# Mutating a minibinder against an excisionase family protein

The target, an excisionase family DNA-binding protein from unclassified Demequina: MTMTLRAADGRAEIAVTDDESKAAALALKNFPTEAAAEGLVEISVPRELVDLVHMVLHAASRGEQLTIGSMPDELSTSVAADQLGISRPTLMKLIENGELDAHKVGTHTRIKTEDVRVFRRARLERQRRAFDELRELEEGLGS

The starting minibinder, 87 residues long: SILKMFEVLIKQLKKLIKKAKRKGDKKMLKAALKIARRARRRARRQMAARSDETLRKVKDGLRNVHRDLVANDGDEEFAKEFAAAAN

A model of the two together, with the target as the first chain:
Amino acid sequence: MTMTLRAADGRAEIAVTDDESKAAALALKNFPTEAAAEGLVEISVPRELVDLVHMVLHAASRGEQLTIGSMPDELSTSVAADQLGISRPTLMKLIENGELDAHKVGTHTRIKTEDVRVFRRARLERQRRAFDELRELEEGLGS
Amino acid sequence: SILKMFEVLIKQLKKLIKKAKRKGDKKMLKAALKIARRARRRARRQMAARSDETLRKVKDGLRNVHRDLVANDGDEEFAKEFAAAAN
């Protein structure tokens, strides 16, 4: 469950989960250290790291500045709203309506990173279906 | 009316395009706007010729699209305007 914290200026930040960090530590024990004279080096990538590796290669292929850090277990409302691609007031309405769980730490509202990821995936899936429905609706009107 | 529902959806899509922070979201919203405009034009031509059942299906489809494509914006004024247009 890897999350990208993208900046608008072509920089990419990748937040690594605790599970991904543990998998990376184990993978390093068997990581090839021998330099090949030419050609490709074949490596085995644990399933938990496939998304991370893909995102790193993608950022590198585009020449983006890349920062890798640990993803916190909980996010501030500002970071959570950014991850969902919505305004902070819109995020607060989702919390008020019970559509996204949150809790208080002092005066600050915190949202579990996992809940943000699950919500984002569900929202993107609903948007994809809605877009297809709009297209189908338009095609039905064309006759 | 169906045409008013399209008008509200189109206004909301235009606002969301201006507010979009991600290039991928903006691209998807622009594509949806183009389709919505074509659908409104087609609906305007078809309303005199279409059965009540067909128009009801279009109205129901527009409710689904509004709910799932744009309503997460949280803009209560557009949500009220869309609901009024649907009734």

The site lies mainly along a target helix, where hydrophobic F131, L134, L137 and L141 sit among charged residues such as R126, E133 and E138. Binder helices 2 and 3 cover this surface, while a binder loop reaches target D82 and Q83. All structures and binding effects here are computed, not measured.

Each candidate mutates the best binder design so far and is compared with it. Only improvements carry forward.

## A31→Y and N64→V

Problem: Are A31→Y and N64→V likely to hurt the interaction?

Solution: Yes, they are predicted to hurt it badly. Originally, A31 rests against target F131 and N64 hydrogen-bonds to target E133. The candidate has no reliable bound structure, so crowding by tyrosine and loss of the hydrogen bond both remain possible causes.

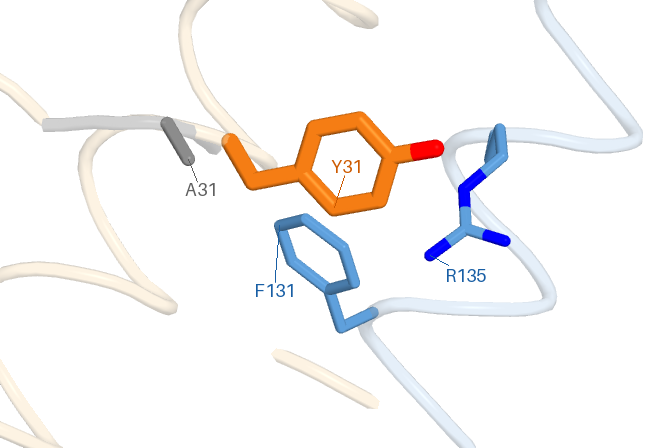
A31→Y, overlaid on the earlier pose near target F131 and R135, with the old side chain gray, the new one orange and target residues blue. These views use one predicted model apiece and draw its polar contacts as dashes; the text counts only contacts that most of the models share.

## A32→Q and I35→V

Problem: Consider A32→Q with I35→V. Does the pair raise, lower or preserve binding?

Solution: It sharply lowers predicted binding. Both original residues touch target F131, and I35 also reaches target L134, R135 and E138. The candidate cannot be placed with confidence. Polar glutamine may suit this greasy patch poorly, but neither mutation is isolated.

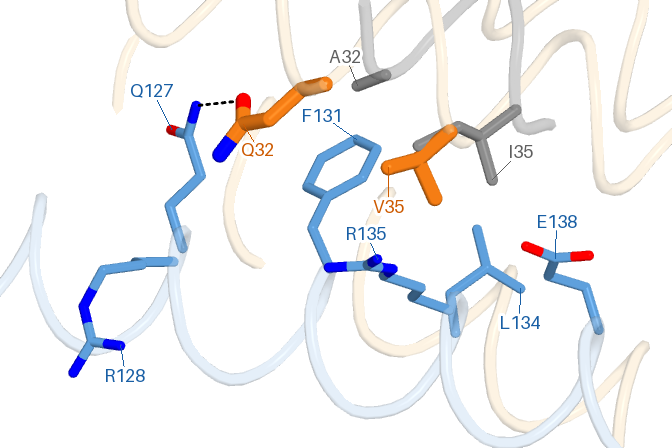
A32→Q and I35→V near target F131, L134, R135 and E138.

## L69→V

Problem: How would L69→V change engagement with the target?

Solution: It greatly weakens modelled engagement. L69, in helix 3, touches target A130; with valine, no convincing complex emerges. Valine is shorter and less favorable in helices, and either property could matter.

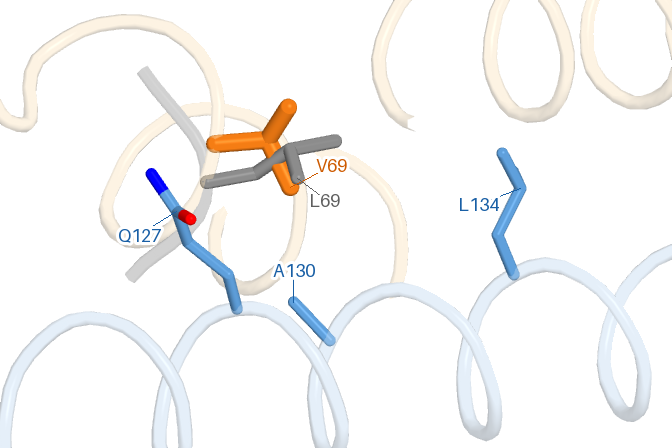
L69→V near target Q127, A130 and L134.

## R22→F and A32→I

Problem: Is the candidate with R22→F and A32→I worth pursuing?

Solution: Yes, it is predicted to bind better, and both mutations carry forward. Loop residue R22 hydrogen-bonds to the backbone of target D82 and Q83 but sits near the like charge of target R120. F22 instead lies against target Q83, L84, G85 and R120. I32 keeps target F131 and adds Q127, while binder D25 gains a salt bridge to target R123. Relieved repulsion and fuller packing may both contribute.

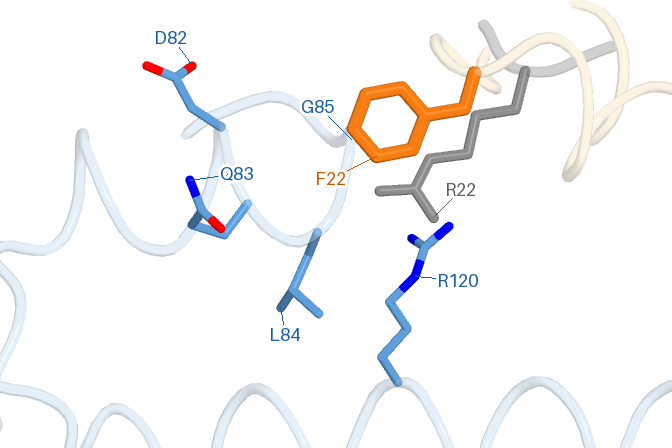
R22→F near target D82, Q83, L84, G85 and R120.

## A20→F and D25→L

Problem: Would A20→F with D25→L harm the interaction?

Solution: Yes, the predicted harm is large. Loop residue A20 only grazes target G85, whereas F20 reaches target I86 and R123. However, L25 gives up aspartate's salt bridges to target R120 and R123, a loss that plausibly outweighs the added packing.

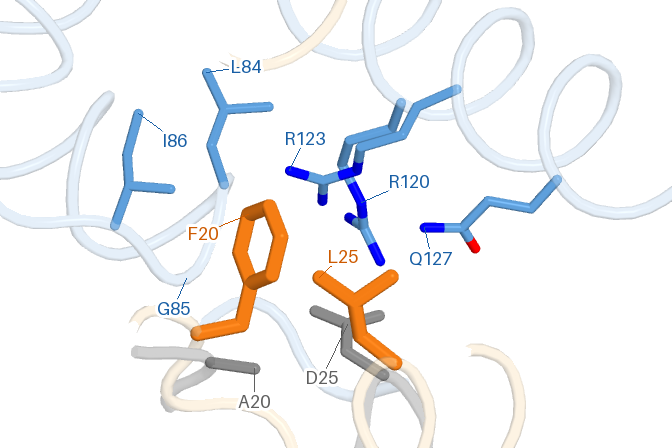
A20→F and D25→L near target G85, I86, R120 and R123.

## K21→F and N72→Q

Problem: Consider K21→F with N72→Q. Does binding rise, fall or hold?

Solution: Predicted binding falls. K21 touches target G85 and I86, with a backbone hydrogen bond to the former; F21 meets target R6 instead. Q72 keeps target R123 and adds R126 and a hydrogen bond to Q127. The lost loop contacts seem the likelier cause.

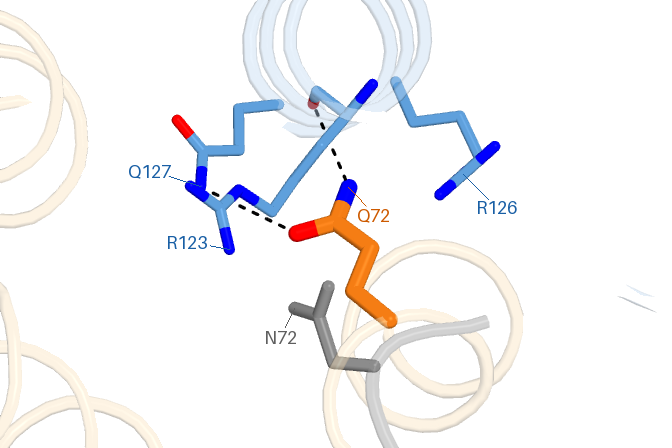
N72→Q near target R123, R126 and Q127.

## I35→V and R42→H

Problem: How would I35→V and R42→H change engagement?

Solution: They leave computed engagement about the same and are not kept. V35 still touches target F131, L134 and R135. H42 loses a hydrogen bond to the backbone of target E138 but stays against target E138, L141 and G142. The preserved packing apparently suffices.

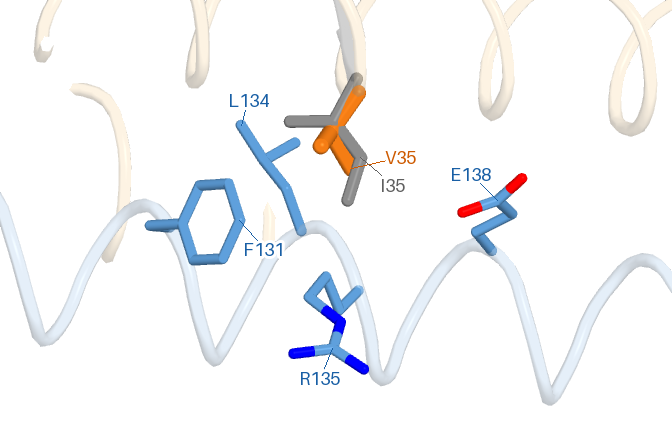
I35→V near target F131, L134, R135 and E138.

## A39→G and D68→E

Problem: Is A39→G with D68→E worth pursuing for binding?

Solution: No, it is expected to bind worse. E68, like D68, touches target R126 and pairs with target R129. A39 rests on target E138, whereas G39 only brushes target E138 and L141. Glycine may cost both packing and stability in helix 2.

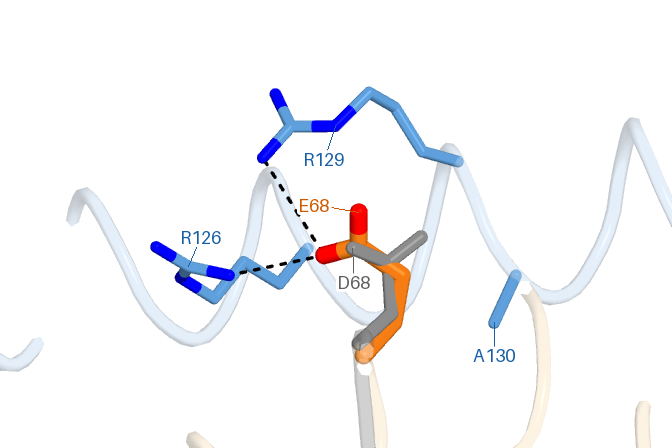
D68→E near target R126, R129 and A130.

## A31→M

Problem: Is A31→M likely to hurt the interaction?

Solution: No, the predicted interaction stays about the same, so alanine remains. Both side chains touch target F131, suggesting room for a flexible chain but little reward for it.

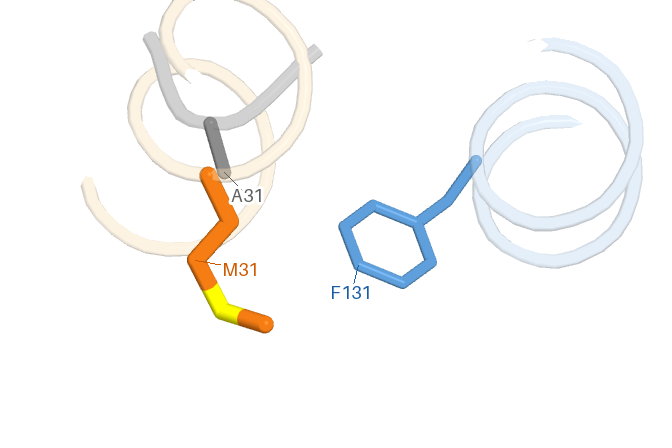
A31→M beside target F131.

## M28→W

Problem: Consider M28→W. Does it raise, lower or preserve binding?

Solution: It lowers predicted binding. M28, in helix 2, touches target Q127 and R128; tryptophan keeps both and adds target F131. The contacts do not explain the decline.

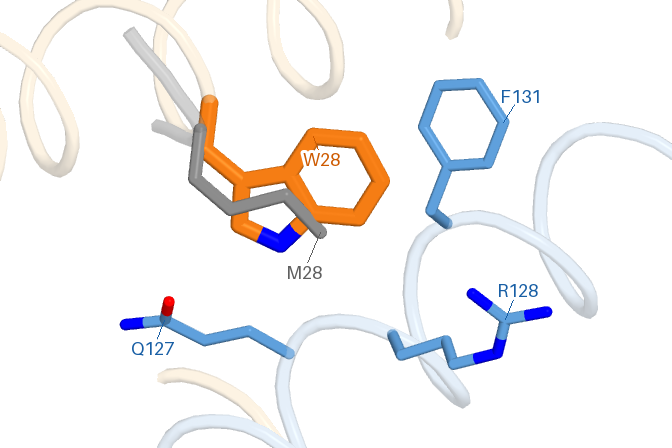
M28→W near target Q127, R128 and F131.

## D25→Y and R38→N

Problem: How would D25→Y and R38→N alter engagement?

Solution: They severely weaken modelled engagement. Y25 trades salt bridges with target R120 and R123 for contact with target Q127, which binder M28 and I32 no longer touch. N38 replaces a salt bridge to target E138 with a hydrogen bond. Lost charge pairing at either position could be responsible.

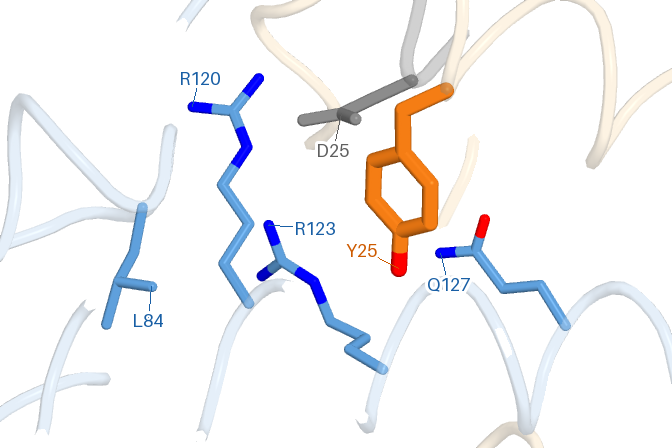
D25→Y near target R120, R123 and Q127.

## L62→Y

Problem: Is the L62→Y candidate worth pursuing?

Solution: No, it is predicted to bind far worse. L62, in helix 3, meets target L137, and tyrosine yields no trustworthy bound arrangement. Its large, polar-tipped ring may not fit this leucine pairing.

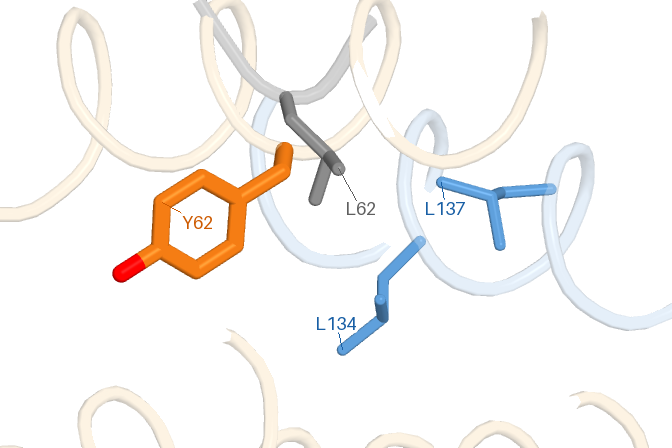
L62→Y near target L134 and L137.

## N72→E

Problem: Is N72→E likely to damage the interaction?

Solution: No, it is predicted to help, and it carries forward. N72, in helix 3, touches target R123. Glutamate keeps that contact and adds a salt bridge to target R126 and a hydrogen bond to target Q127. Glutamine reached the same residues earlier, so charge may be the advantage, although K21→F clouds that comparison. Binder G74 also gains a backbone hydrogen bond to target N97, while L69 leaves target A130, suggesting that this contact is dispensable here.

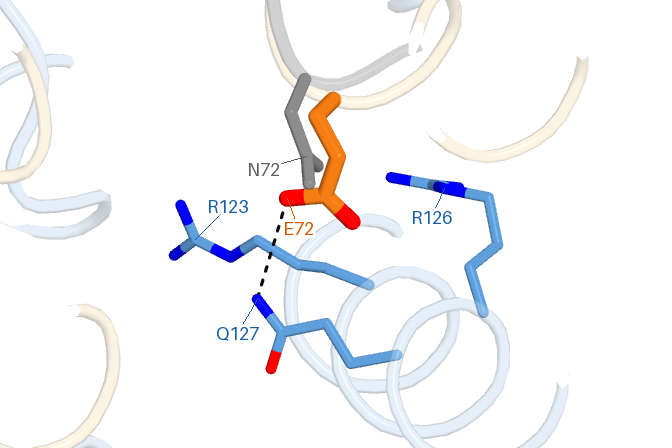
N72→E near target R123, R126 and Q127.

## A39→Y and A43→L

Problem: Consider A39→Y with A43→L. Is binding raised, lowered or preserved?

Solution: Computed binding is lowered. Y39 adds target L137 and L141 to alanine's contact with target E138, and L43 firms up a glancing contact with target L141. Binder R42, however, loses its hydrogen bond to the target E138 backbone and its packing with target L141 and G142. The added bulk may displace it.

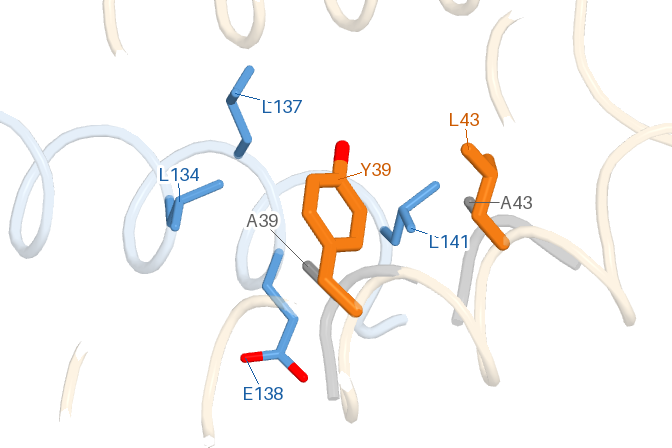
A39→Y and A43→L near target L137, E138 and L141.

## I32→L and R42→L

Problem: How would I32→L and R42→L affect engagement?

Solution: Predicted engagement is essentially unchanged, and neither is kept. L32 holds target F131 while swapping target Q127 for A130. L42 loses arginine's salt bridge and hydrogen bonds but still covers target E138, L141 and G142, again suggesting that packing is enough here.

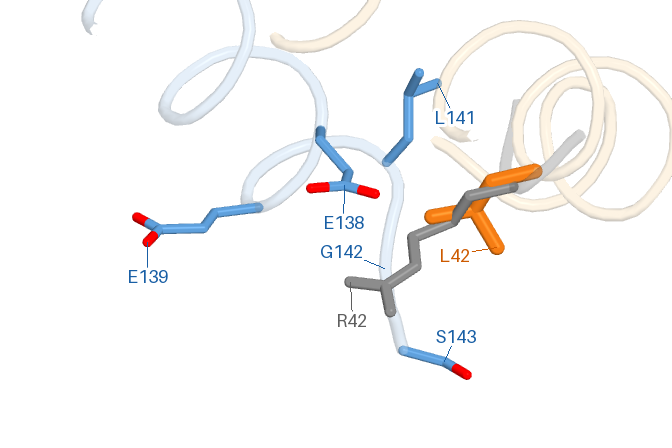
R42→L near target E138, L141, G142 and S143.

## L62→M and D75→L

Problem: Is L62→M with D75→L worth taking further?

Solution: No, it is expected to bind worse. M62 only skims target L137, and loop position 75 loses its faint contact with target K93. Binder K21 and G74 also lose their backbone hydrogen bonds to the target. A looser fit at position 62 may contribute, though it is not isolated.

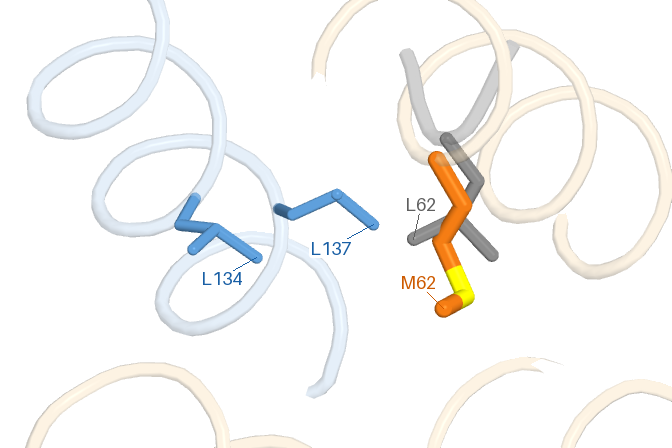
L62→M near target L134 and L137.

## L62→W

Problem: Would L62→W hurt the interaction?

Solution: Yes, the predicted loss is severe. Leucine sits against target L137, but tryptophan gives no dependable complex. As with tyrosine, the ring is probably too bulky.

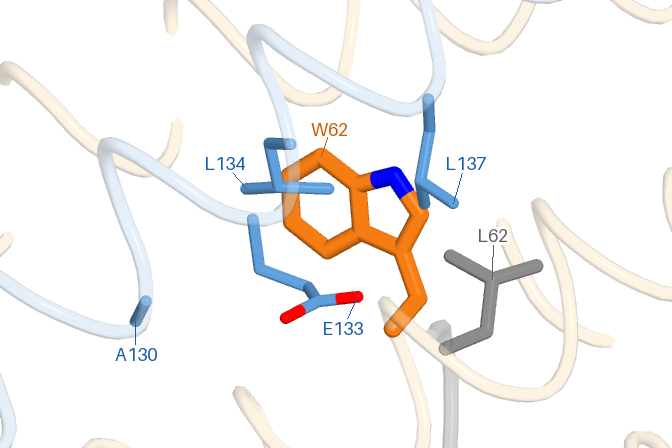
L62→W, overlaid on the earlier pose near target A130, E133, L134 and L137.

## The final design and what the target wants

The best design overall carries R22→F, A32→I and N72→E. It is predicted to bind far better than the start, with a confidently modelled interface.

Its sequence: SILKMFEVLIKQLKKLIKKAKFKGDKKMLKAILKIARRARRRARRQMAARSDETLRKVKDGLRNVHRDLVAEDGDEEFAKEFAAAAN

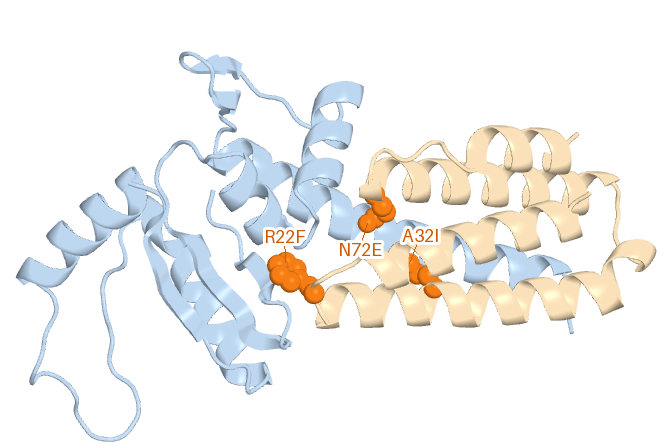
The final complex, with the target pale blue, the binder pale orange and the mutated side chains as orange spheres.

The predictions favor aliphatic side chains along the target's hydrophobic stripe: isoleucine or leucine at binder position 32 and isoleucine or possibly valine at 35 against target F131, and leucine at 62 against target L137. Around this core they favor acidic residues at binder positions 25 and 72, facing target R123 and R126, and a loop with K21 and F22 against target G85. Binder R38 pairs with target E138, while position 42 tolerates several side chains that preserve its packing.

The predictions argue against aromatic rings at binder position 62, valine at 69 and tryptophan at 28. Less certainly, because the mutations come in pairs, they disfavor removing the charge at 25, placing glutamine at 32, or replacing A39 with glycine or tyrosine. Extra contacts alone do not ensure better predicted binding.